# An antibody Fv against a YdhG-like protein from Arthrobacter

An aspartate in a surface loop, two positions from a glutamate, marks the site on this YdhG-like domain-containing protein from Arthrobacter. Around it lie more acidic residues, a small basic patch and the end of the chain. Everything said here about structures and binding comes from computed predictions, not from measurement.

Target sequence: MADTIDEYIGALDEGLKEAAAKARRVIDAGLPEAESRMWHGHPVWFLDGEPVALLKAYSKYVTFGLWKGQQIKDPSGKLEAGSRRMASVKLASEQYVDEQLFADWLRQARELEQES

Starting design: VH: DVQLQESGPSLVKPSQTLSLTCSVTGDSITNGRWSWIRKFPGNRLEYMGYVNYEGYIYYNPSLKSRISITRDTSKNQYYLDLNSVTTEDTATYYCANGPQAYWGQGTLVTVSA VL: DIVLTQSPATLSVTPGNSVSLSCRASQSIKLALHWYQQKSHESPRLLIKAAKILASGIPSRFSGSGSGTDFTLSINSVETEDFGMYFCQQSFRGPRTFGGGTKLEIK

A model of the two together, with the target as the first chain:
């Protein structure tokens, strides 16, 4: 069982490892004041104690999720609505990590937390 | 504009429960995070806990055995109960909204026999 | 718990001069540091969020800097309405904690 985000990502299969590592770097840059740690068995980013973003690996993809993702303006349509207020995107490989698009989603998520 | 107003007794006897209400206008308490903070004599501030937009509650571990925060979304109010108070709980109690820091005016609660 | 140490405890200044207030964290809190002002008989008011972002409605003579463990609140050309208490607060890791405050007073 992985105790750190580095261990979690390092244990993934090669293609998913690269996707998760790139996504992790984009999330770290977009939430520069966040505490990041393992929570419920996968990486989570917290702002002011509230969960904001997650990465979770499955057999064929890594999910990048946002707790308030349904409140994010996403003209690309790539954020898929989940339960409650969440939305996510599935990253089958490193090429699915759209740095500019994800940075914009994270900017909005960060602003939502600073305004609440 | 968001406004917060604390209400409750100003004097509580030791061993009793301190109970306060925060009444919120200008926004729904189902948006954002709603906190209780107290300021002791001598200007020391303590973050007591919060209830967030989903109803998730956080308590400062130093108070965990004694504190309860609840809300009533139909009244747009949230509440603080602090059990088994002592004179060391004498403080000005504030309700506050998130990092944008709308604060109530504060209410002094004195714990005295 | 993350301890925030503010210095100095009291700072006397003549209006028009500039000052800097220090807040030091016992461990890294990245940018999760906020500054509040509290004047006599008033509620605290947010000045700076996330170490460096000026809160809405706050005059531009206030600014924040720093990251990690060392943070500074600067007031350029102090005005008479600026006298009062200044507190830092961290939100990086629970429990959220406050510094002991700096009293800014007229010289």
């Amino acid at each position: 069982m992985a105790d750190t985000i580095d261990e979690y990502i390092g244990a993934l299969d090669e293609g998913l490892k690269e996707a998760a590592a790139k996504a992790r770097r984009v999330i770290d840059a977009g939430l520069p004041e966040a505490e990041s740690r393992m929570w419920h068995g996968h990486p989570v980013w917290f702002l002011d104690g509230e969960p904001v973003a997650l990465l979770k690996a499955y057999s064929k993809y890594v999910t990048f999720g946002l707790w308030k993702g349904q409140q994010i303006k996403d003209p690309s349509g790539k954020l898929e609505a989940g339960s409650r207020r969440m939305a996510s995107v599935k990253l089958a490989s490193e090429q699915y990590v759209d740095e500019q698009l994800f940075a914009d989603w994270l900017r909005q998520a960060r602003e939502l937390e600073q305004e609440s | 504009d968001v406004q917060l107003q604390e209400s409750g007794p100003s004097l509580v006897k030791p061993s009793q429960t301190l109970s306060l209400t925060c009444s919120v206008t200008g926004d729904s308490i189902t948006n954002g995070r709603w906190s209780w903070i107290r300021k002791f004599p001598g200007n020391r501030l303590e973050y007591m806990g919060y209830v967030n937009y989903e109803g998730y509650i956080y308590y400062n571990p130093s108070l965990k055995s004694r504190i309860s925060i609840t809300r009533d979304t139909s009244k747009n109010q949230y509440y603080l109960d602090l059990n088994s108070v002592t004179t060391e709980d004498t403080a000005t109690y504030y309700c506050a909204n998130g990092p944008q820091a709308y604060w109530g005016q504060g209410t002094l609660v004195t714990v005295s026999a | 718990d993350i301890v925030l140490t503010q210095s100095p405890a009291t700072l006397s200044v003549t209006p028009g001069n500039s000052v800097s207030l220090s807040c030091r964290a016992s461990q890294s809190i990245k940018l999760a540091l906020h500054w509040y002002q509290q004047k006599s008989h008033e509620s605290p008011r947010l000045l700076i969020k996330a170490a460096k972002i000026l809160a809405s409605g706050i005059p531009s003579r206030f600014s924040g800097s720093g990251s990690g463990t060392d943070f500074t609140l600067s007031i350029n050309s102090v005005e008479t309405e600026d006298f009062g208490m200044y507190f830092c607060q961290q939100s990086f890791r629970g429990p959220r904690t406050f510094g002991g405050g700096t009293k800014l007073e007229i010289k």

Binder residues carry HC or LC, for the heavy and light chains, and are numbered sequentially along each chain. Residues without a prefix are the target's.

At the start, the aspartate, D48, forms salt bridges with HC R33 and LC R96. Nearby E50 pairs with HC R33 and hydrogen-bonds to HC Y50 and HC N52. On one flank, HC E54 pairs with R84, and HC Y53 rests against K68 and R85. On the other, light-chain loops cover P32 through E35. Each mutant is made from, and compared with, the best design so far, called the working design.

## E50 and the end of the target chain

HC Y50I + LC K49L is predicted to diminish binding sharply. HC Y50 lies against E50 and hydrogen-bonds to it, while the framework residue LC K49 only grazes Q114. Both replacements put hydrocarbon beside polar groups, which may be unfavorable, but the mutant has no reliable binding pose to show what happens.

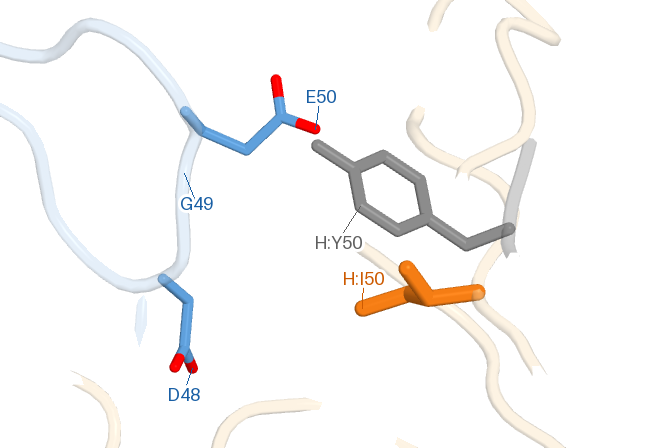
HC Y50I near target D48, G49 and E50, with the old side chain gray, the new one orange and target residues blue. The close-ups each come from a single predicted structure, whose polar contacts are dashed; some don't hold up in repeat predictions, and the text doesn't count them.

HC P99G + LC G94Q comes out far ahead in the prediction. In CDR-H3, the proline only brushes D48, E113, Q114 and S116, the last target residue. Glycine is more flexible and has the backbone NH that proline lacks, and both it and HC G98 now form backbone hydrogen bonds with S116. LC Q94 rests on G49, where the old glycine made no steady contact.

HC R33 also changes partners, trading its E50 salt bridge and its bond to the D48 backbone for hydrogen bonds to S116 and the E113 backbone. This grip on the chain end plausibly explains the gain, though neither substitution is tested alone. Both carry forward.

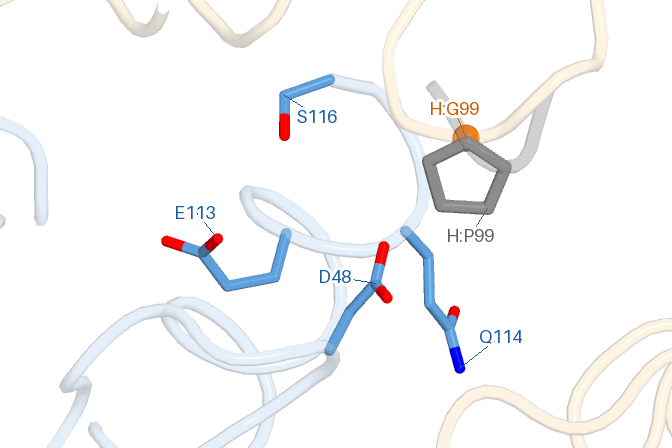
HC P99G with target D48, E113, Q114 and S116.

## The D48 loop and its flanks

With HC N31F + LC K30R, predicted binding is much weaker. The CDR-L1 arginine extends the lysine's bond to the A34 backbone to the backbones of target D28, L31 and P32, while the phenylalanine loses a faint contact with R85. HC R33 lets go of E113 and S116, suggesting that extra bonds at the edge do not pay for losses at the center.

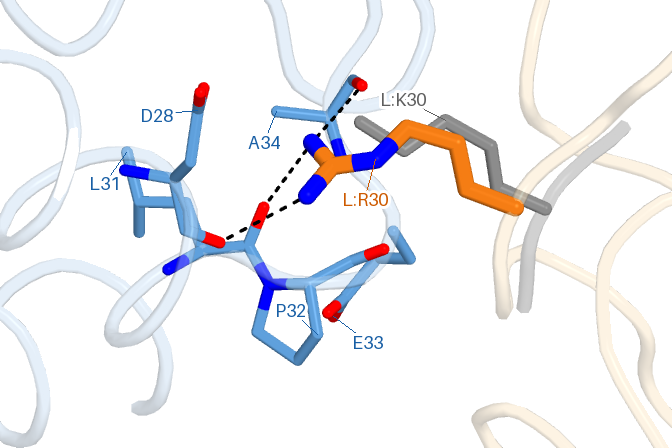
LC K30R with target D28, L31, P32, E33 and A34.

HC R33Y + LC S91N underperforms badly in silico, and no dependable pose emerges. The CDR-H1 arginine links D48 and E50 to E113 and S116, and a neutral tyrosine cannot replace its salt bridge. That is a likely cause, although asparagine also enlarges the serine that sits against D48.

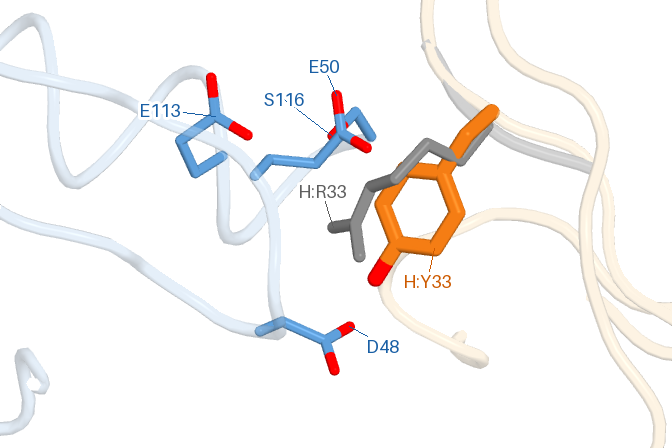
HC R33Y, laid onto the earlier design's pose, with target D48, E50, E113 and S116.

HC E54D + HC G99R is predicted to impair binding. The shorter acid loses the salt bridge to R84. The new arginine lies along E113 and Q114 and bonds to the E113 backbone, but the glycine's bond to S116 disappears. HC R33 leaves the chain end and regains its original bonds, so a second arginine may simply compete with it.

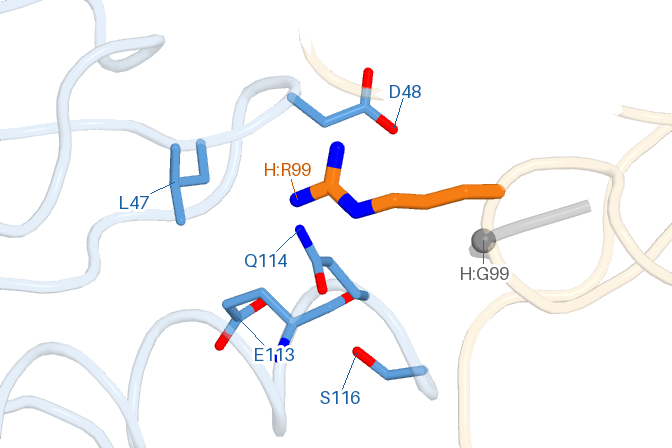
HC G99R with target L47, D48, E113, Q114 and S116.

HC Y50F + HC N97S comes out behind in the prediction. Without its hydroxyl, the ring cannot hydrogen-bond to E50 and hardly meets it. HC S97 bonds to the backbone of S116, which the asparagine only skimmed, but HC R33 and HC G98 lose their bonds to that residue. Either change could be responsible.

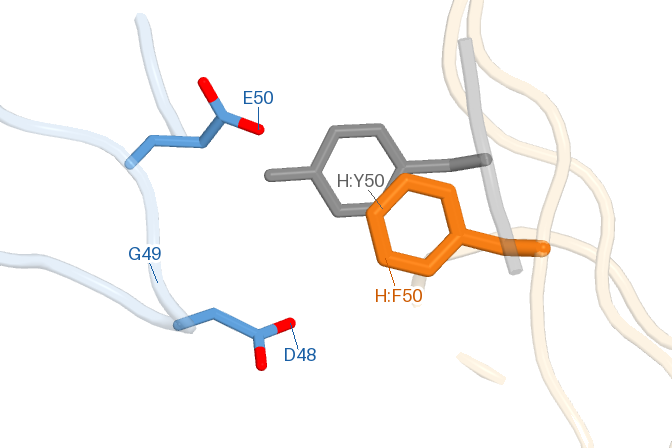
HC Y50F with target D48, G49 and E50.

LC R96Y alone is predicted to diminish binding greatly. This CDR-L3 tyrosine still touches D48 and bonds to the backbones of D48 and G49, and LC S91 adds a bond to D48. However, the salt bridge is gone, and HC R33 releases E113 and S116. Neutral hydrogen bonds appear to be a poor substitute for positive charge beside this carboxylate.

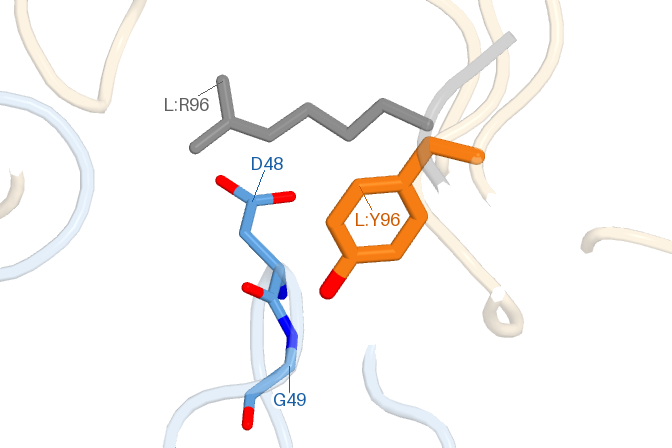
LC R96Y with target D48 and G49.

For HC G99S + LC S91Y, predicted binding is weaker. The serine keeps the glycine's backbone bond to S116, and the tyrosine reaches E33 as well as D48. Yet HC G98 loses S116, and HC R33 loses both S116 and E113. Added bulk at either position may unsettle the fit.

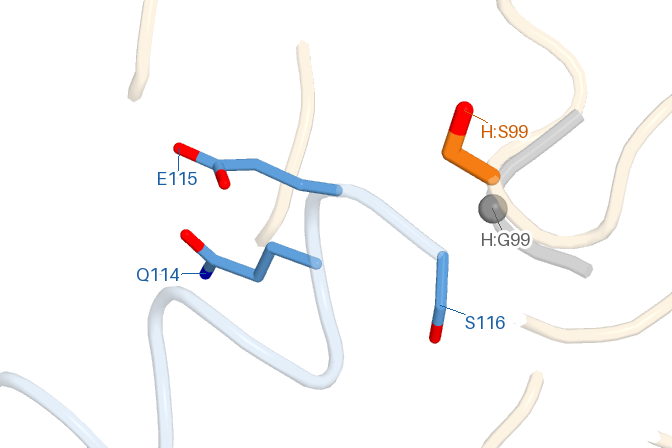
HC G99S with target Q114, E115 and S116.

## CDR-H2 and CDR-L3 on either side of the acidic loop

HC N52F + HC G98S falls far behind in the prediction and yields no trustworthy pose. Phenylalanine cannot supply the asparagine's hydrogen bond to E50, and serine could restrict the backbone through which HC G98 holds S116. The two effects cannot be separated.

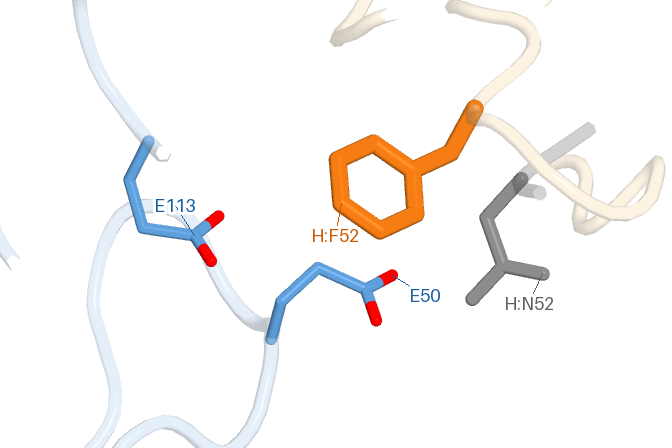
HC N52F with target E50 and E113.

HC R33Y + HC E54W is predicted to impair binding severely, again without a credible pose. Aromatic rings replace the charged partners of D48 and R84. Both mutants carrying HC R33Y fare this way, which points toward the arginine without isolating it.

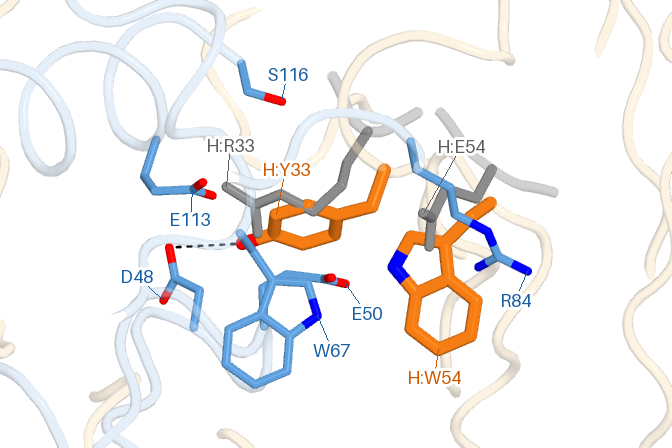
HC R33Y + HC E54W with target D48, E50, W67, R84, E113 and S116.

HC N97Y + LC S91Y underperforms in silico. HC Y97 leans on S116 more than the asparagine did, and LC Y91 again spans E33 and D48. As in the earlier mutant with LC S91Y, HC R33 loses E113 and S116, so the added ring contacts seem to cost better-placed polar bonds.

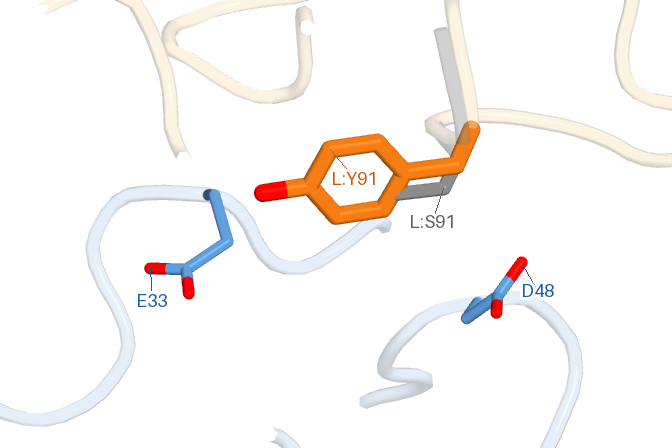
LC S91Y with target E33 and D48.

Predicted binding for HC Y50D + LC S91V is far weaker, and the complex cannot be modelled with confidence. Aspartate puts a negative charge where tyrosine bonded to E50, and valine sets a nonpolar branch beside D48. Repulsion and a poorly solvated carboxylate are both plausible causes.

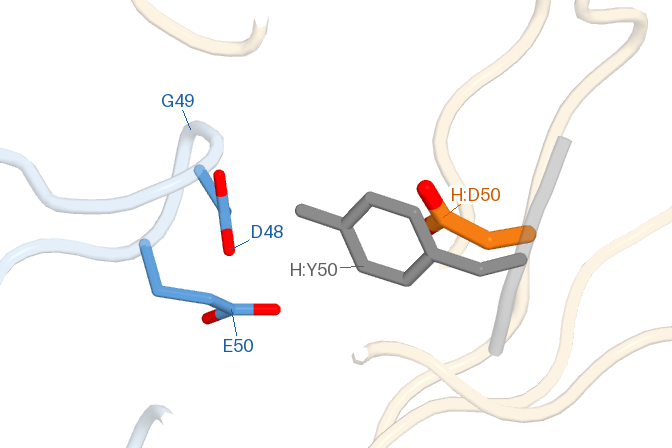
HC Y50D with target D48, G49 and E50.

## The rim and the CDR-H3 loop

LC K49N + LC S91G is predicted to diminish binding. The asparagine keeps the lysine's contact with Q114, and the glycine forms a backbone bond with D48, where the serine only touched. HC R33, however, loses its close fit against D48 and its bond to S116. Lost positive charge or a looser CDR-L3 could be the reason.

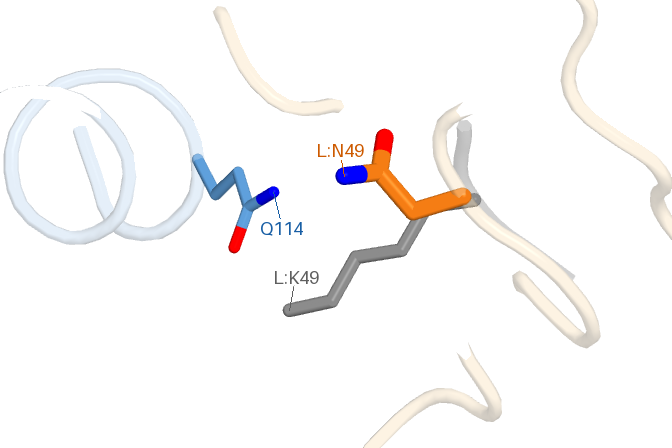
LC K49N with target Q114.

HC Q100G is predicted to boost binding. Neither residue touches the target steadily, but HC R33 gains a backbone-to-backbone bond with S116. The effect is presumably indirect, with a third consecutive glycine letting CDR-H3 settle around the chain end. The substitution joins the working design.

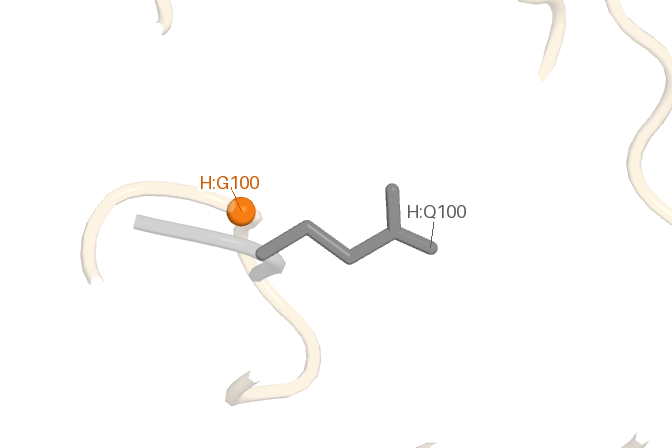
HC Q100G, with no target residue close enough to be drawn.

LC F92Y leaves predicted binding essentially unchanged. Either ring lies against A34 and E35, and the added hydroxyl finds no target partner. The phenylalanine stays.

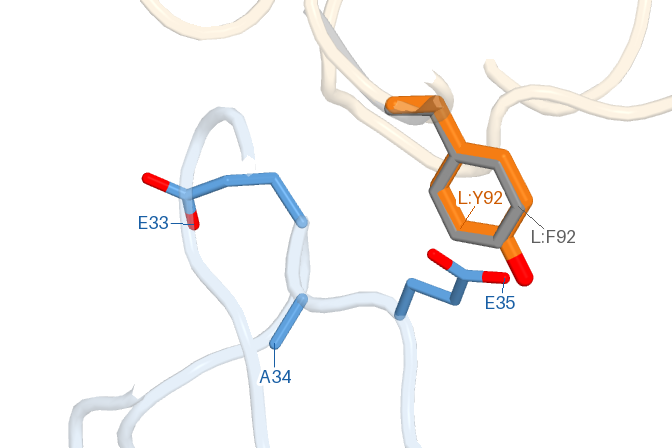
LC F92Y with target E33, A34 and E35.

## From E50 out to the edges

HC G32Y + HC Y50G outperforms the working design in silico. HC Y32 rests against S116, which the glycine scarcely reached. HC G50 gives up the contacts with E50, but HC Y58 takes over, hydrogen-bonding to E50 and the G49 backbone and lying against G49.

Glycine may leave room for this neighboring tyrosine in a way that isoleucine, phenylalanine and aspartate do not. Those variants had different companion substitutions, however, and the gain could also come from HC Y32. Both changes are kept.

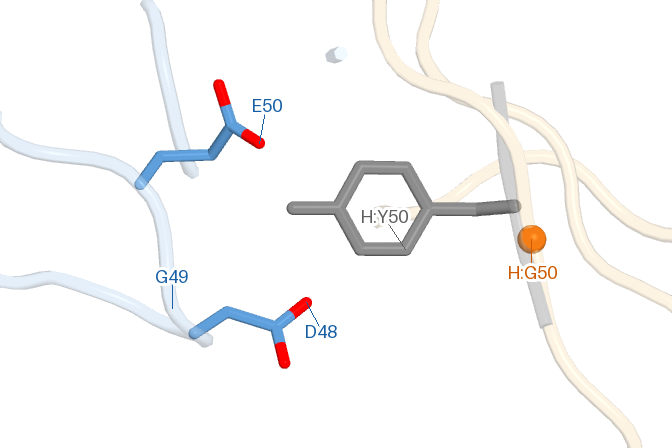
HC Y50G with target D48, G49 and E50.

LC L31A comes out about level in the prediction. Alanine keeps the leucine's contacts with P32 and E33 and adds a backbone bond to P32, so a large side chain seems unnecessary here. The working design retains leucine.

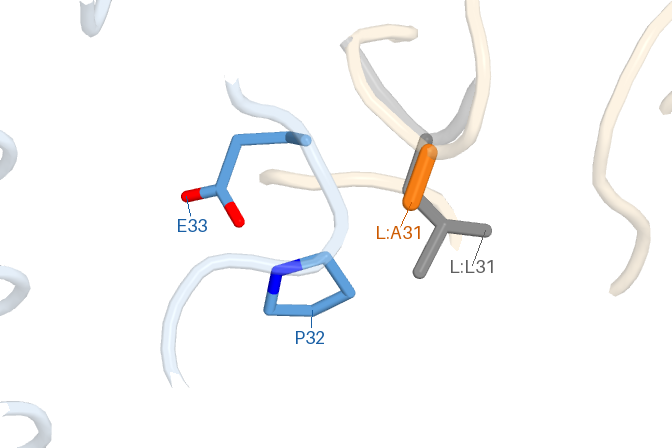
LC L31A with target P32 and E33.

HC E54D, now on its own, is predicted to impair binding. This time the aspartate keeps the salt bridge and presses against R84, but HC Y58 loses its hold on G49 and E50. Across both mutants with this substitution, the inference is that a shorter acid cannot reach R84 without a cost elsewhere in CDR-H2.

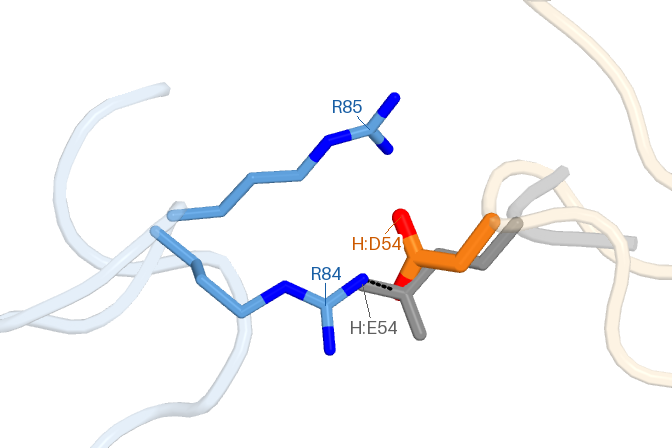
HC E54D with target R84 and R85.

## The whole interface

The best design carries HC G32Y + HC Y50G + HC P99G + HC Q100G + LC G94Q. Its interface is modelled with confidence, and it comes out far ahead of the starting design in the prediction.

Final design: VH: DVQLQESGPSLVKPSQTLSLTCSVTGDSITNYRWSWIRKFPGNRLEYMGGVNYEGYIYYNPSLKSRISITRDTSKNQYYLDLNSVTTEDTATYYCANGGGAYWGQGTLVTVSA VL: DIVLTQSPATLSVTPGNSVSLSCRASQSIKLALHWYQQKSHESPRLLIKAAKILASGIPSRFSGSGSGTDFTLSINSVETEDFGMYFCQQSFRQPRTFGGGTKLEIK

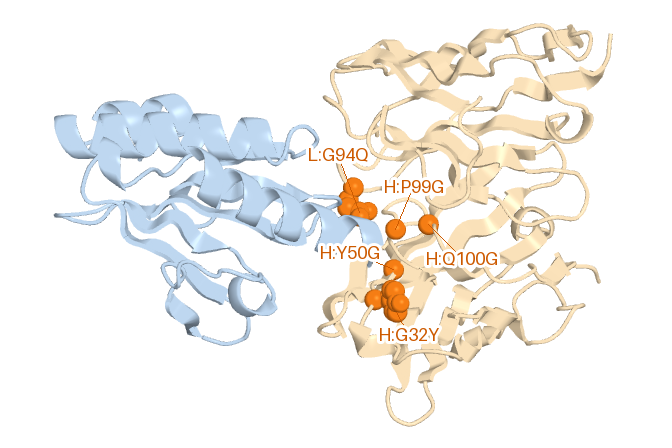
The final complex, with the target pale blue, the binder pale orange and side chains that differ from the start as orange spheres.

The predictions favor positive charge at the center, with arginines at HC 33 and LC 96 pairing with D48. In the final model, HC R33 also pairs with E113 and bonds to S116, and every modelled mutant that loses its S116 bond comes out behind. A glycine-rich CDR-H3 appears to suit this chain end, with HC N97 and HC G98 bonding to it and HC Y32 alongside. If the sequence is only one domain of a longer protein, that end may not be free.

E50 is best served by neutral hydrogen-bond donors, here HC N52 and HC Y58, with glycine at HC 50. R84 favors the reach of glutamate at HC 54, and the small, polar LC S91 fits beside D48, although it is never varied alone. The edge is more tolerant, accepting either tested ring at LC 92 and leucine or alanine at LC 31.

The predictions argue against replacing the central arginines with aromatics, placing an acid beside E50, adding side chains to the CDR-H3 glycines, or gaining peripheral contacts at the expense of the link between D48 and S116.